Editing a minibinder against a clostridial RNA-binding protein

The target was an RNA-binding protein from Clostridia, or possibly one domain of it.

Target sequence: MTGKLALSKAGHDKDKLYLIVKEEQDMVYLADGRKRGLLNPKKKNRRHIQVIHEGVSEEELERFFQNPAWADTQIRERIELFNRRMKPE

Starting minibinder: MKDPEKLIKEKAKEMKDQLKPLGRSGLSEERAALAAYILFDLLVRRARRAMGGDEKLTKKLKKKLMKVIKKMMSQKVTELVKKKIAKS

In silico complex, binder last:
Amino acid sequence: MTGKLALSKAGHDKDKLYLIVKEEQDMVYLADGRKRGLLNPKKKNRRHIQVIHEGVSEEELERFFQNPAWADTQIRERIELFNRRMKPE
Amino acid sequence: MKDPEKLIKEKAKEMKDQLKPLGRSGLSEERAALAAYILFDLLVRRARRAMGGDEKLTKKLKKKLMKVIKKMMSQKVTELVKKKIAKS
Repeated sequence: MTGKLALSKAGHDKDKLYLIVKEEQDMVYLADGRKRGLLNPKKKNRRHIQVIHEGVSEEELERFFQNPAWADTQIRERIELFNRRMKPE
Repeated sequence: MKDPEKLIKEKAKEMKDQLKPLGRSGLSEERAALAAYILFDLLVRRARRAMGGDEKLTKKLKKKLMKVIKKMMSQKVTELVKKKIAKS
């Protein structure tokens, strides 16, 4: 699931979207390109997120570490692109 | 035929280049360790696939990347990364 988007299902950040930057057995690391940038990801239990089958490849994610400020912009744009497709006009 | 020694050297160079901004960012040791751990995992998984899942070559790669972390990061950050790898 690394590189896919995730929707928070619980907690203070319920309904917020993130990019999954790492998966462990029961936990995931999440970045939003804002308060939780690539270098400051949020850790959540995987039971508290819904995986969305869109995002970035692992190759793209590797390139994010070459320029974290640019990466945070990319993460914000991918989340916004998904939000626009989900909202009817 | 793909040369696994060349691939290992390339991933080590990538790690070194990507750790430079991390060491200069002013991150706390815990944040730096988490970022280095995530990068380590990404590089290993991609290279392991390219090496056909060869366990011996993957172990060699992991050792090389850990040497890069030891060289580029503080002793405290390196120990934190090792702990994260061991818990994963």

All structures and outcomes here were computed rather than measured, and real binding may differ.

The variant with aspartate in place of the binder's Leu39, on helix 2, was predicted to bind the target worse than the starting design. The leucine had rested against the ring of target Phe65. With aspartate there, the binder could not be placed on the target with confidence, so there were no new contacts to examine. A likely reason was that a charged carboxylate is costly to remove from water and gains little beside a nonpolar ring. The leucine was kept.

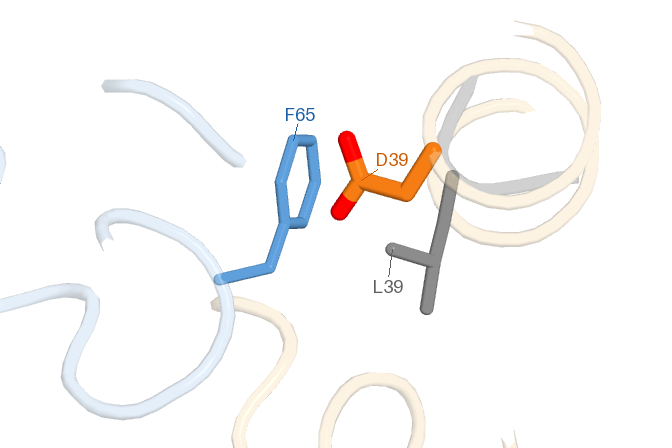
Aspartate (orange) in place of binder Leu39 (gray) near target Phe65 (blue), with the variant laid onto the earlier design's pose. Only one of the repeated predictions is pictured each time, with dashes for its possible hydrogen bonds; the text counts only contacts that most of the models share.

With threonine in place of Arg46, further along helix 2, the binder was predicted to bind much more strongly. The arginine had lain against target Glu58, Glu59 and Glu62, forming a salt bridge with Glu62. Threonine still touched Glu58 and Glu59 and made a hydrogen bond to Glu62 instead. Nearby, binder Arg49 gained a salt bridge with target Glu59, while binder Leu42 lost its contact with Glu62. Arginine might seem the natural partner for an acidic patch, but a short polar side chain perhaps fitted closer to the target helix and left Arg49 room to supply the charge pairing. This variant became the best design so far.

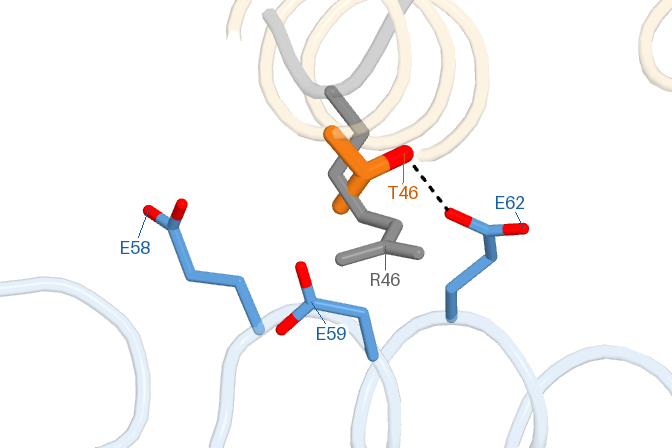
Threonine in place of binder Arg46, with target Glu58, Glu59 and Glu62.

Consider asparagine in place of Ala35 on the binder's helix 2, which worsened predicted binding. The alanine had only grazed target Leu39 and Phe65. Asparagine pressed against target Leu39 and formed a hydrogen bond to its backbone, but its neighbours lost ground: binder Leu34 left target Pro41, binder Ile38 left target Val21, and binder Tyr37 lost its hydrogen bond to target Glu24. The larger side chain seemed to make its own contacts at the expense of the surrounding helix, and the edit was dropped.

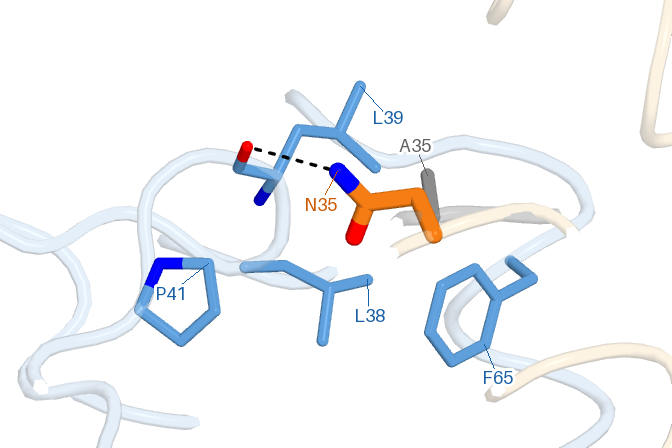
Asparagine in place of binder Ala35, with target Leu38, Leu39, Pro41 and Phe65.

The variant with isoleucine in place of Leu22, on the binder's helix 1, was expected to bind the target better. Leucine had sat against target Leu39, whereas isoleucine only brushed that residue and Phe65. The adjacent binder Pro21 now reached target Pro68, although the hydrogen bond from binder Tyr37 to target Glu24 was lost. Isoleucine branches closer to the backbone than leucine, and this shape may have let helix 1 settle more favorably even as the edited residue made less contact. The edit joined Thr46 in the best design so far.

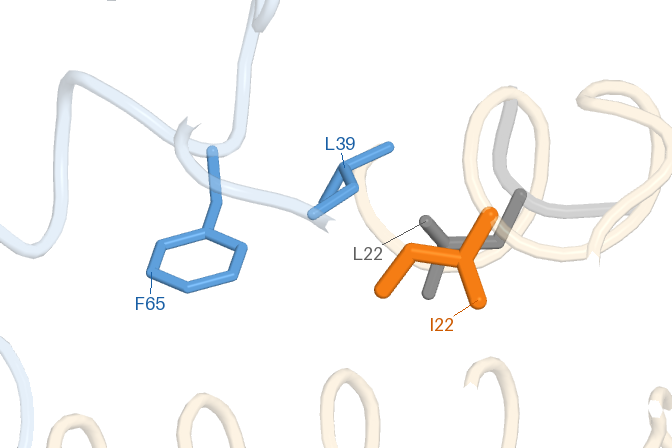
Isoleucine in place of binder Leu22, with target Leu39 and Phe65.

Following an edit that put histidine in place of Ala35, the binder was predicted to bind far more weakly. Where alanine had scarcely reached target Leu39 and Phe65, the histidine ring lay against both, and binder Glu14 gained contact and a hydrogen bond with target Gln66. However, binder Gln18 lost its hydrogen bond to the backbone of target Glu62, binder Pro21 left target Pro68, and Leu27 in the binder's loop left target Leu39. The ring probably acted as a wedge that shifted helix 1 and the loop. Alanine stayed.

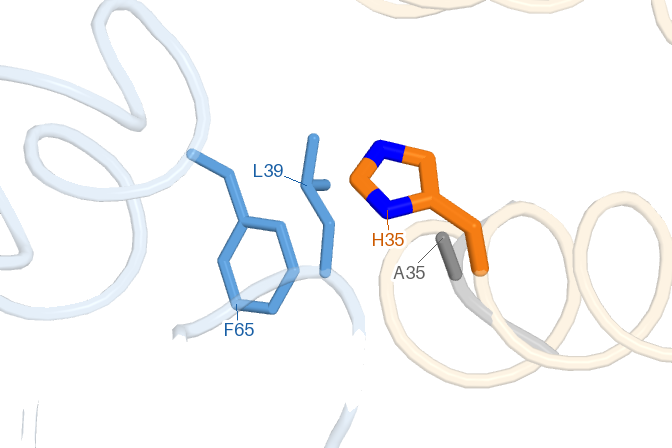
Histidine in place of binder Ala35, with target Leu39 and Phe65.

Consider again asparagine in place of binder Ala35, now alongside Ile22, which left predicted binding about the same. As before, it replaced alanine's slight touch with firmer contact and a backbone hydrogen bond at target Leu39. This time the loss elsewhere was the contact between binder Leu27 and that same leucine, and gain and loss may have roughly cancelled. The effect of an edit thus depended on the sequence around it. The best design so far kept Ala35.

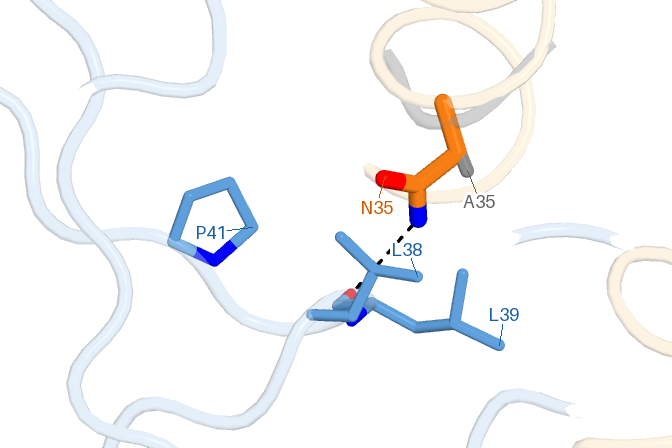
Asparagine in place of binder Ala35, with target Leu38, Leu39 and Pro41.

The variant with phenylalanine in place of binder Ile22 was computed to bind the target worse. Isoleucine had only skimmed target Leu39 and Phe65, and the aromatic ring leaned fully on Leu39, as the original leucine had done. Both residues that made this closer contact fared worse than isoleucine, which suggested that a longer reach was unhelpful here, although no lost contact elsewhere showed why. Ile22 was retained.

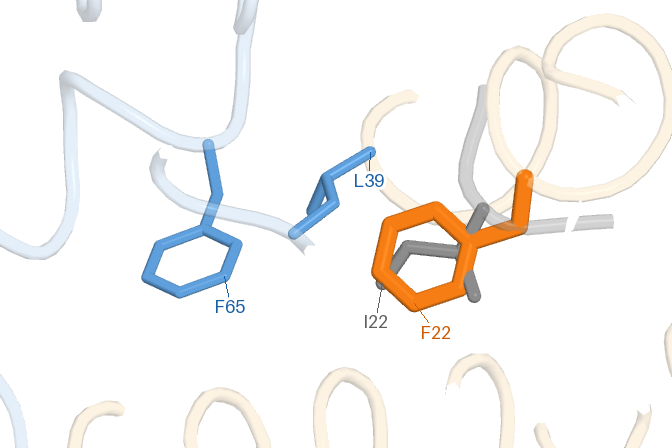
Phenylalanine in place of binder Ile22, with target Leu39 and Phe65.

With valine in place of Leu42 on helix 2, the binder was expected to bind more weakly. Leucine had nestled against target Glu58, Leu61 and Phe65. Valine kept these partners and added Glu62, and binder Ile22 moved against target Leu39, so the contacts alone did not explain the decline. Being a carbon smaller, valine may have filled the space beside Leu61 and Phe65 less completely. The edit was not carried forward.

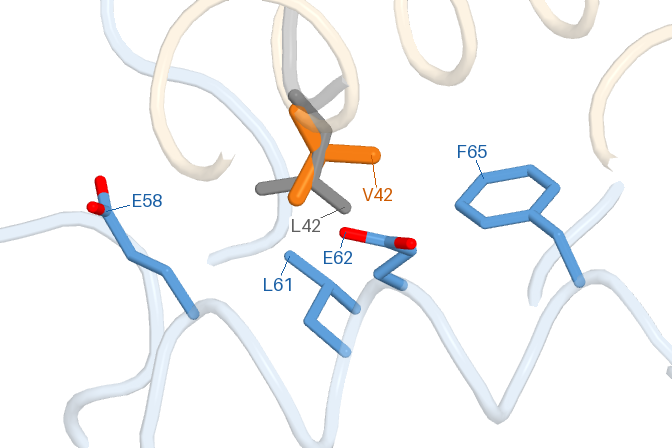
Valine in place of binder Leu42, with target Glu58, Leu61, Glu62 and Phe65.

Consider phenylalanine in place of the binder's Leu39, which greatly worsened predicted binding. The ring kept leucine's contact with target Phe65 and also reached Glu62. On helix 1, Glu14 gained a hydrogen bond to target Gln66, but Gln18 lost its hold on Gln66 and on the Glu62 backbone, and Pro21 parted from target Pro68. Binder Arg31 also came near the like charge of target Arg36. The extra bulk apparently disturbed the seating of the binder. Taken with the aspartate variant, this suggested that the position needed both nonpolar character and moderate size, and leucine remained.

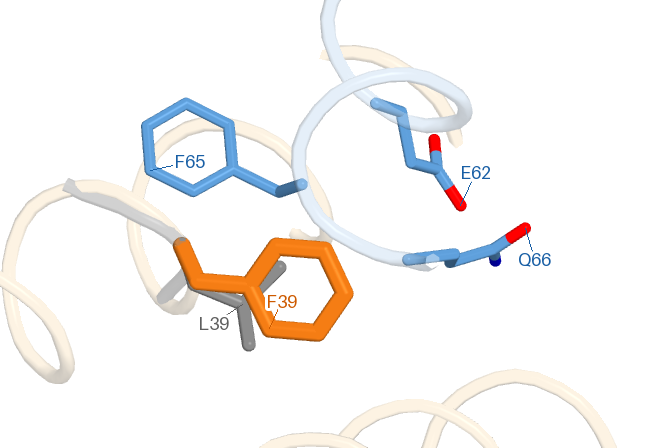
Phenylalanine in place of binder Leu39, with target Glu62, Phe65 and Gln66.

The variant with arginine in place of Leu34, on the binder's helix 2, was predicted to bind the target worse. Leucine had covered target Tyr29 and Pro41. Arginine stayed on Tyr29 but exchanged Pro41 for a hydrogen bond to target Asn40, while binder Ile22 drew closer to target Leu39. A hydrogen bond that must compete with water was plausibly a poor trade for nonpolar contact with the proline ring. Leu34 was kept.

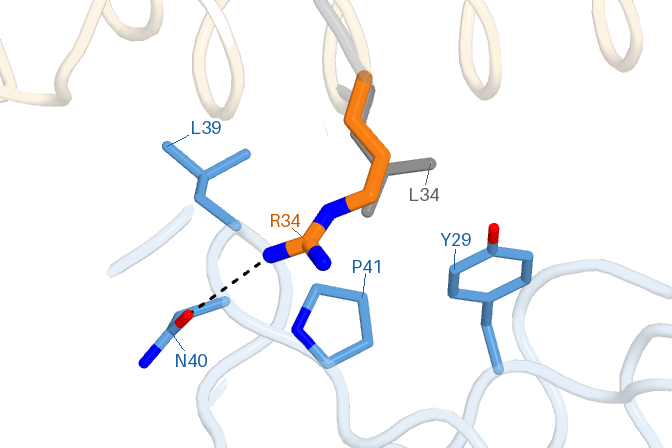
Arginine in place of binder Leu34, with target Tyr29, Leu39, Asn40 and Pro41.

Following an edit that put aspartate in place of Thr46, the binder was expected to bind far more weakly. Threonine had touched target Glu58 and Glu59 and formed a hydrogen bond with Glu62, but no reliable arrangement of the complex emerged for aspartate. The two side chains are similar in size, so repulsion between the new negative charge and the target's glutamates was the likeliest cause. The edit was discarded.

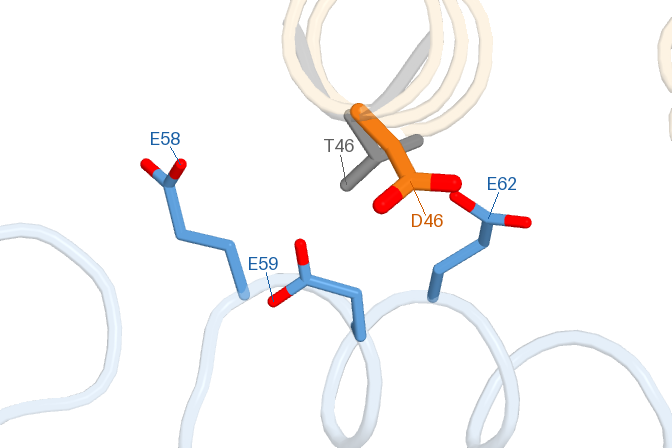
Aspartate in place of binder Thr46 near target Glu58, Glu59 and Glu62, with the variant laid onto the earlier design's pose.

Consider lysine in place of binder Thr46, which made predicted binding far worse. The binder's position was again too uncertain to say what replaced threonine's contacts with the glutamates. Charge alone would have favored lysine, yet both lysine and the original arginine did much worse than threonine. One reading that fitted every residue tried here was that the site preferred a side chain both short and uncharged. Thr46 stayed in the best design so far.

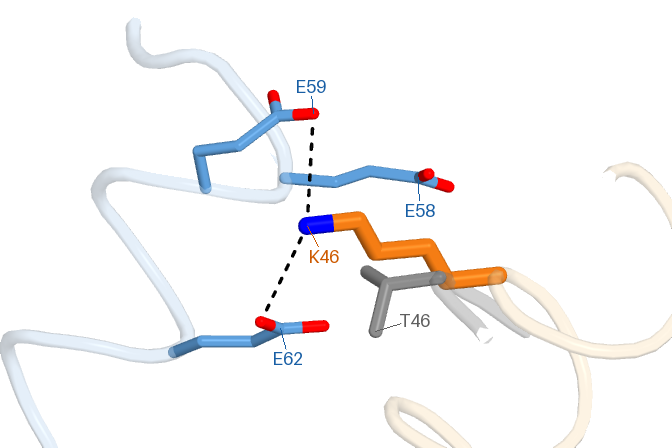
Lysine in place of binder Thr46, with target Glu58, Glu59 and Glu62.

The variant with leucine in place of Arg31, on the binder's helix 2, was modelled as binding the target about as well. Arginine had both lain against target Asn40 and formed a hydrogen bond with it. Leucine preserved the contact without the bond, which implied that the bond added little or that a nonpolar surface made up for it. The edit was not adopted.

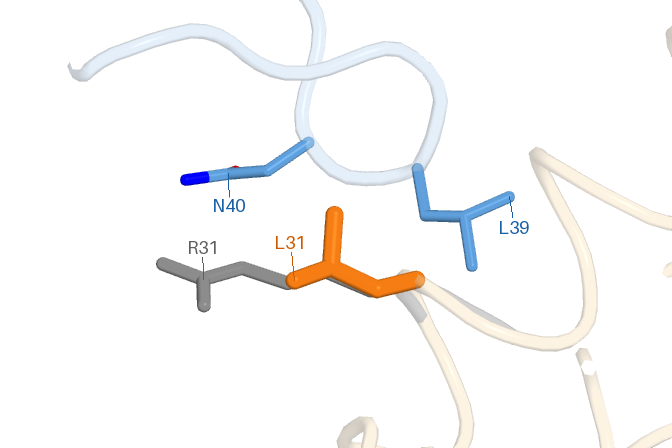
Leucine in place of binder Arg31, with target Leu39 and Asn40.

With alanine in place of Arg45 on helix 2, the binder was predicted to bind about as strongly as before. The salt bridge to target Glu58 disappeared, and alanine hardly reached that residue. Salt bridges at a protein surface often contribute little, and binder Arg49 also paired with Glu58, which may have made this one dispensable. The best design so far retained Arg45.

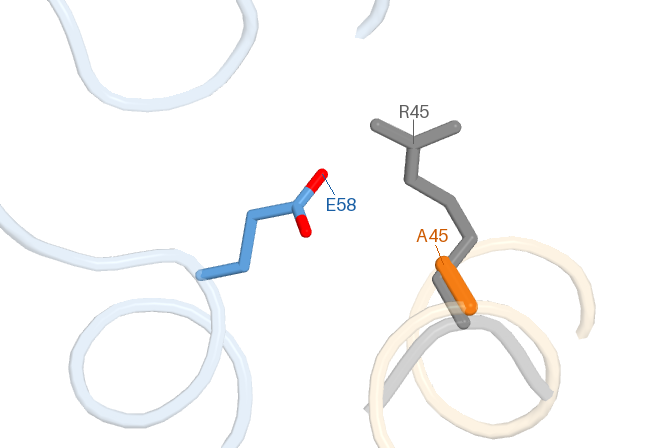
Alanine in place of binder Arg45, with target Glu58.

Consider phenylalanine in place of binder Leu34, which weakened computed binding. Like leucine, it rested on target Tyr29 and Pro41. Elsewhere, binder Ile22 gained firmer contact with target Leu39, but binder Ile38 lost target Val21. The larger ring may have nudged helix 2 away from the target's strand. Since arginine had also done worse, the more compact leucine appeared to suit this surface, and it was kept.

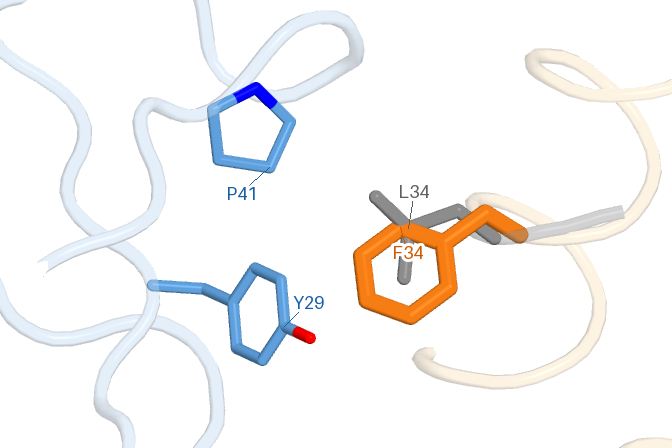
Phenylalanine in place of binder Leu34, with target Tyr29 and Pro41.

The variant with alanine in place of Pro21, on the binder's helix 1, was predicted to bind the target better. Alanine met target Pro68 just as proline had, so the contacts offered no clear explanation. Proline lacks the backbone hydrogen used in helical hydrogen bonding, whereas alanine strongly favors a helix, and the gain may have come from a more regular helix 1. The edit was kept.

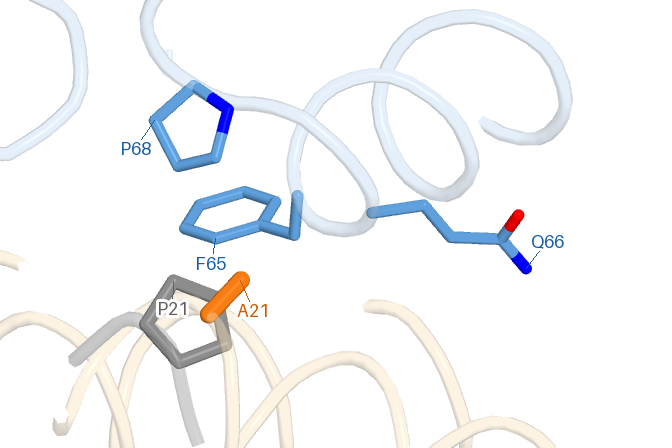
Alanine in place of binder Pro21, with target Phe65, Gln66 and Pro68.

That variant was the best design overall, with alanine in place of Pro21, isoleucine in place of Leu22 and threonine in place of Arg46. It was predicted to bind far better than the starting design, and its interface was modelled with confidence.

Final sequence: MKDPEKLIKEKAKEMKDQLKAIGRSGLSEERAALAAYILFDLLVRTARRAMGGDEKLTKKLKKKLMKVIKKMMSQKVTELVKKKIAKS

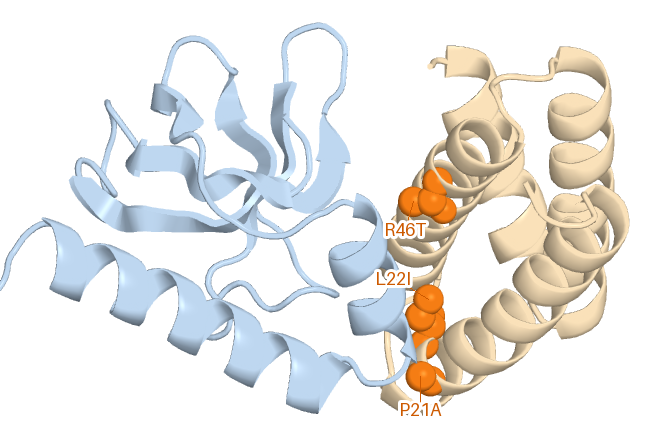
The whole final complex, with the target in pale blue, the binder in pale orange and the side chains that differ from the start as orange spheres.

For this target, the predictions favored a binder whose helix 2 presented medium-sized aliphatic side chains: Leu34 on target Tyr29 and Pro41, Leu39 on target Phe65, and Leu42 on target Leu61 and Phe65. Binder Ile38, never edited, lay among them against target Val21, Lys22 and Phe65. Facing the target's Glu58, Glu59 and Glu62, they favored a short, neutral hydrogen-bonding residue, threonine, at binder position 46, with salt bridges left to binder residues such as Lys11 and Arg49. Binder Arg31 and Arg45 could each be replaced with little predicted effect. On helix 1, the preference was for alanine at position 21 beside target Pro68 and isoleucine at position 22.

The predictions argued against a charged or aromatic residue at binder positions 34 and 39, a smaller one at 42, either charge at 46, and a ring at 22 or 35, where nothing tried at 35 improved on alanine. The bulky edits that separated binder Gln18 from the target's Glu62 backbone and binder position 21 from target Pro68 fared especially poorly. Throughout, the predictions favored side chains that fitted without displacing their neighbours over those that simply touched more of the target.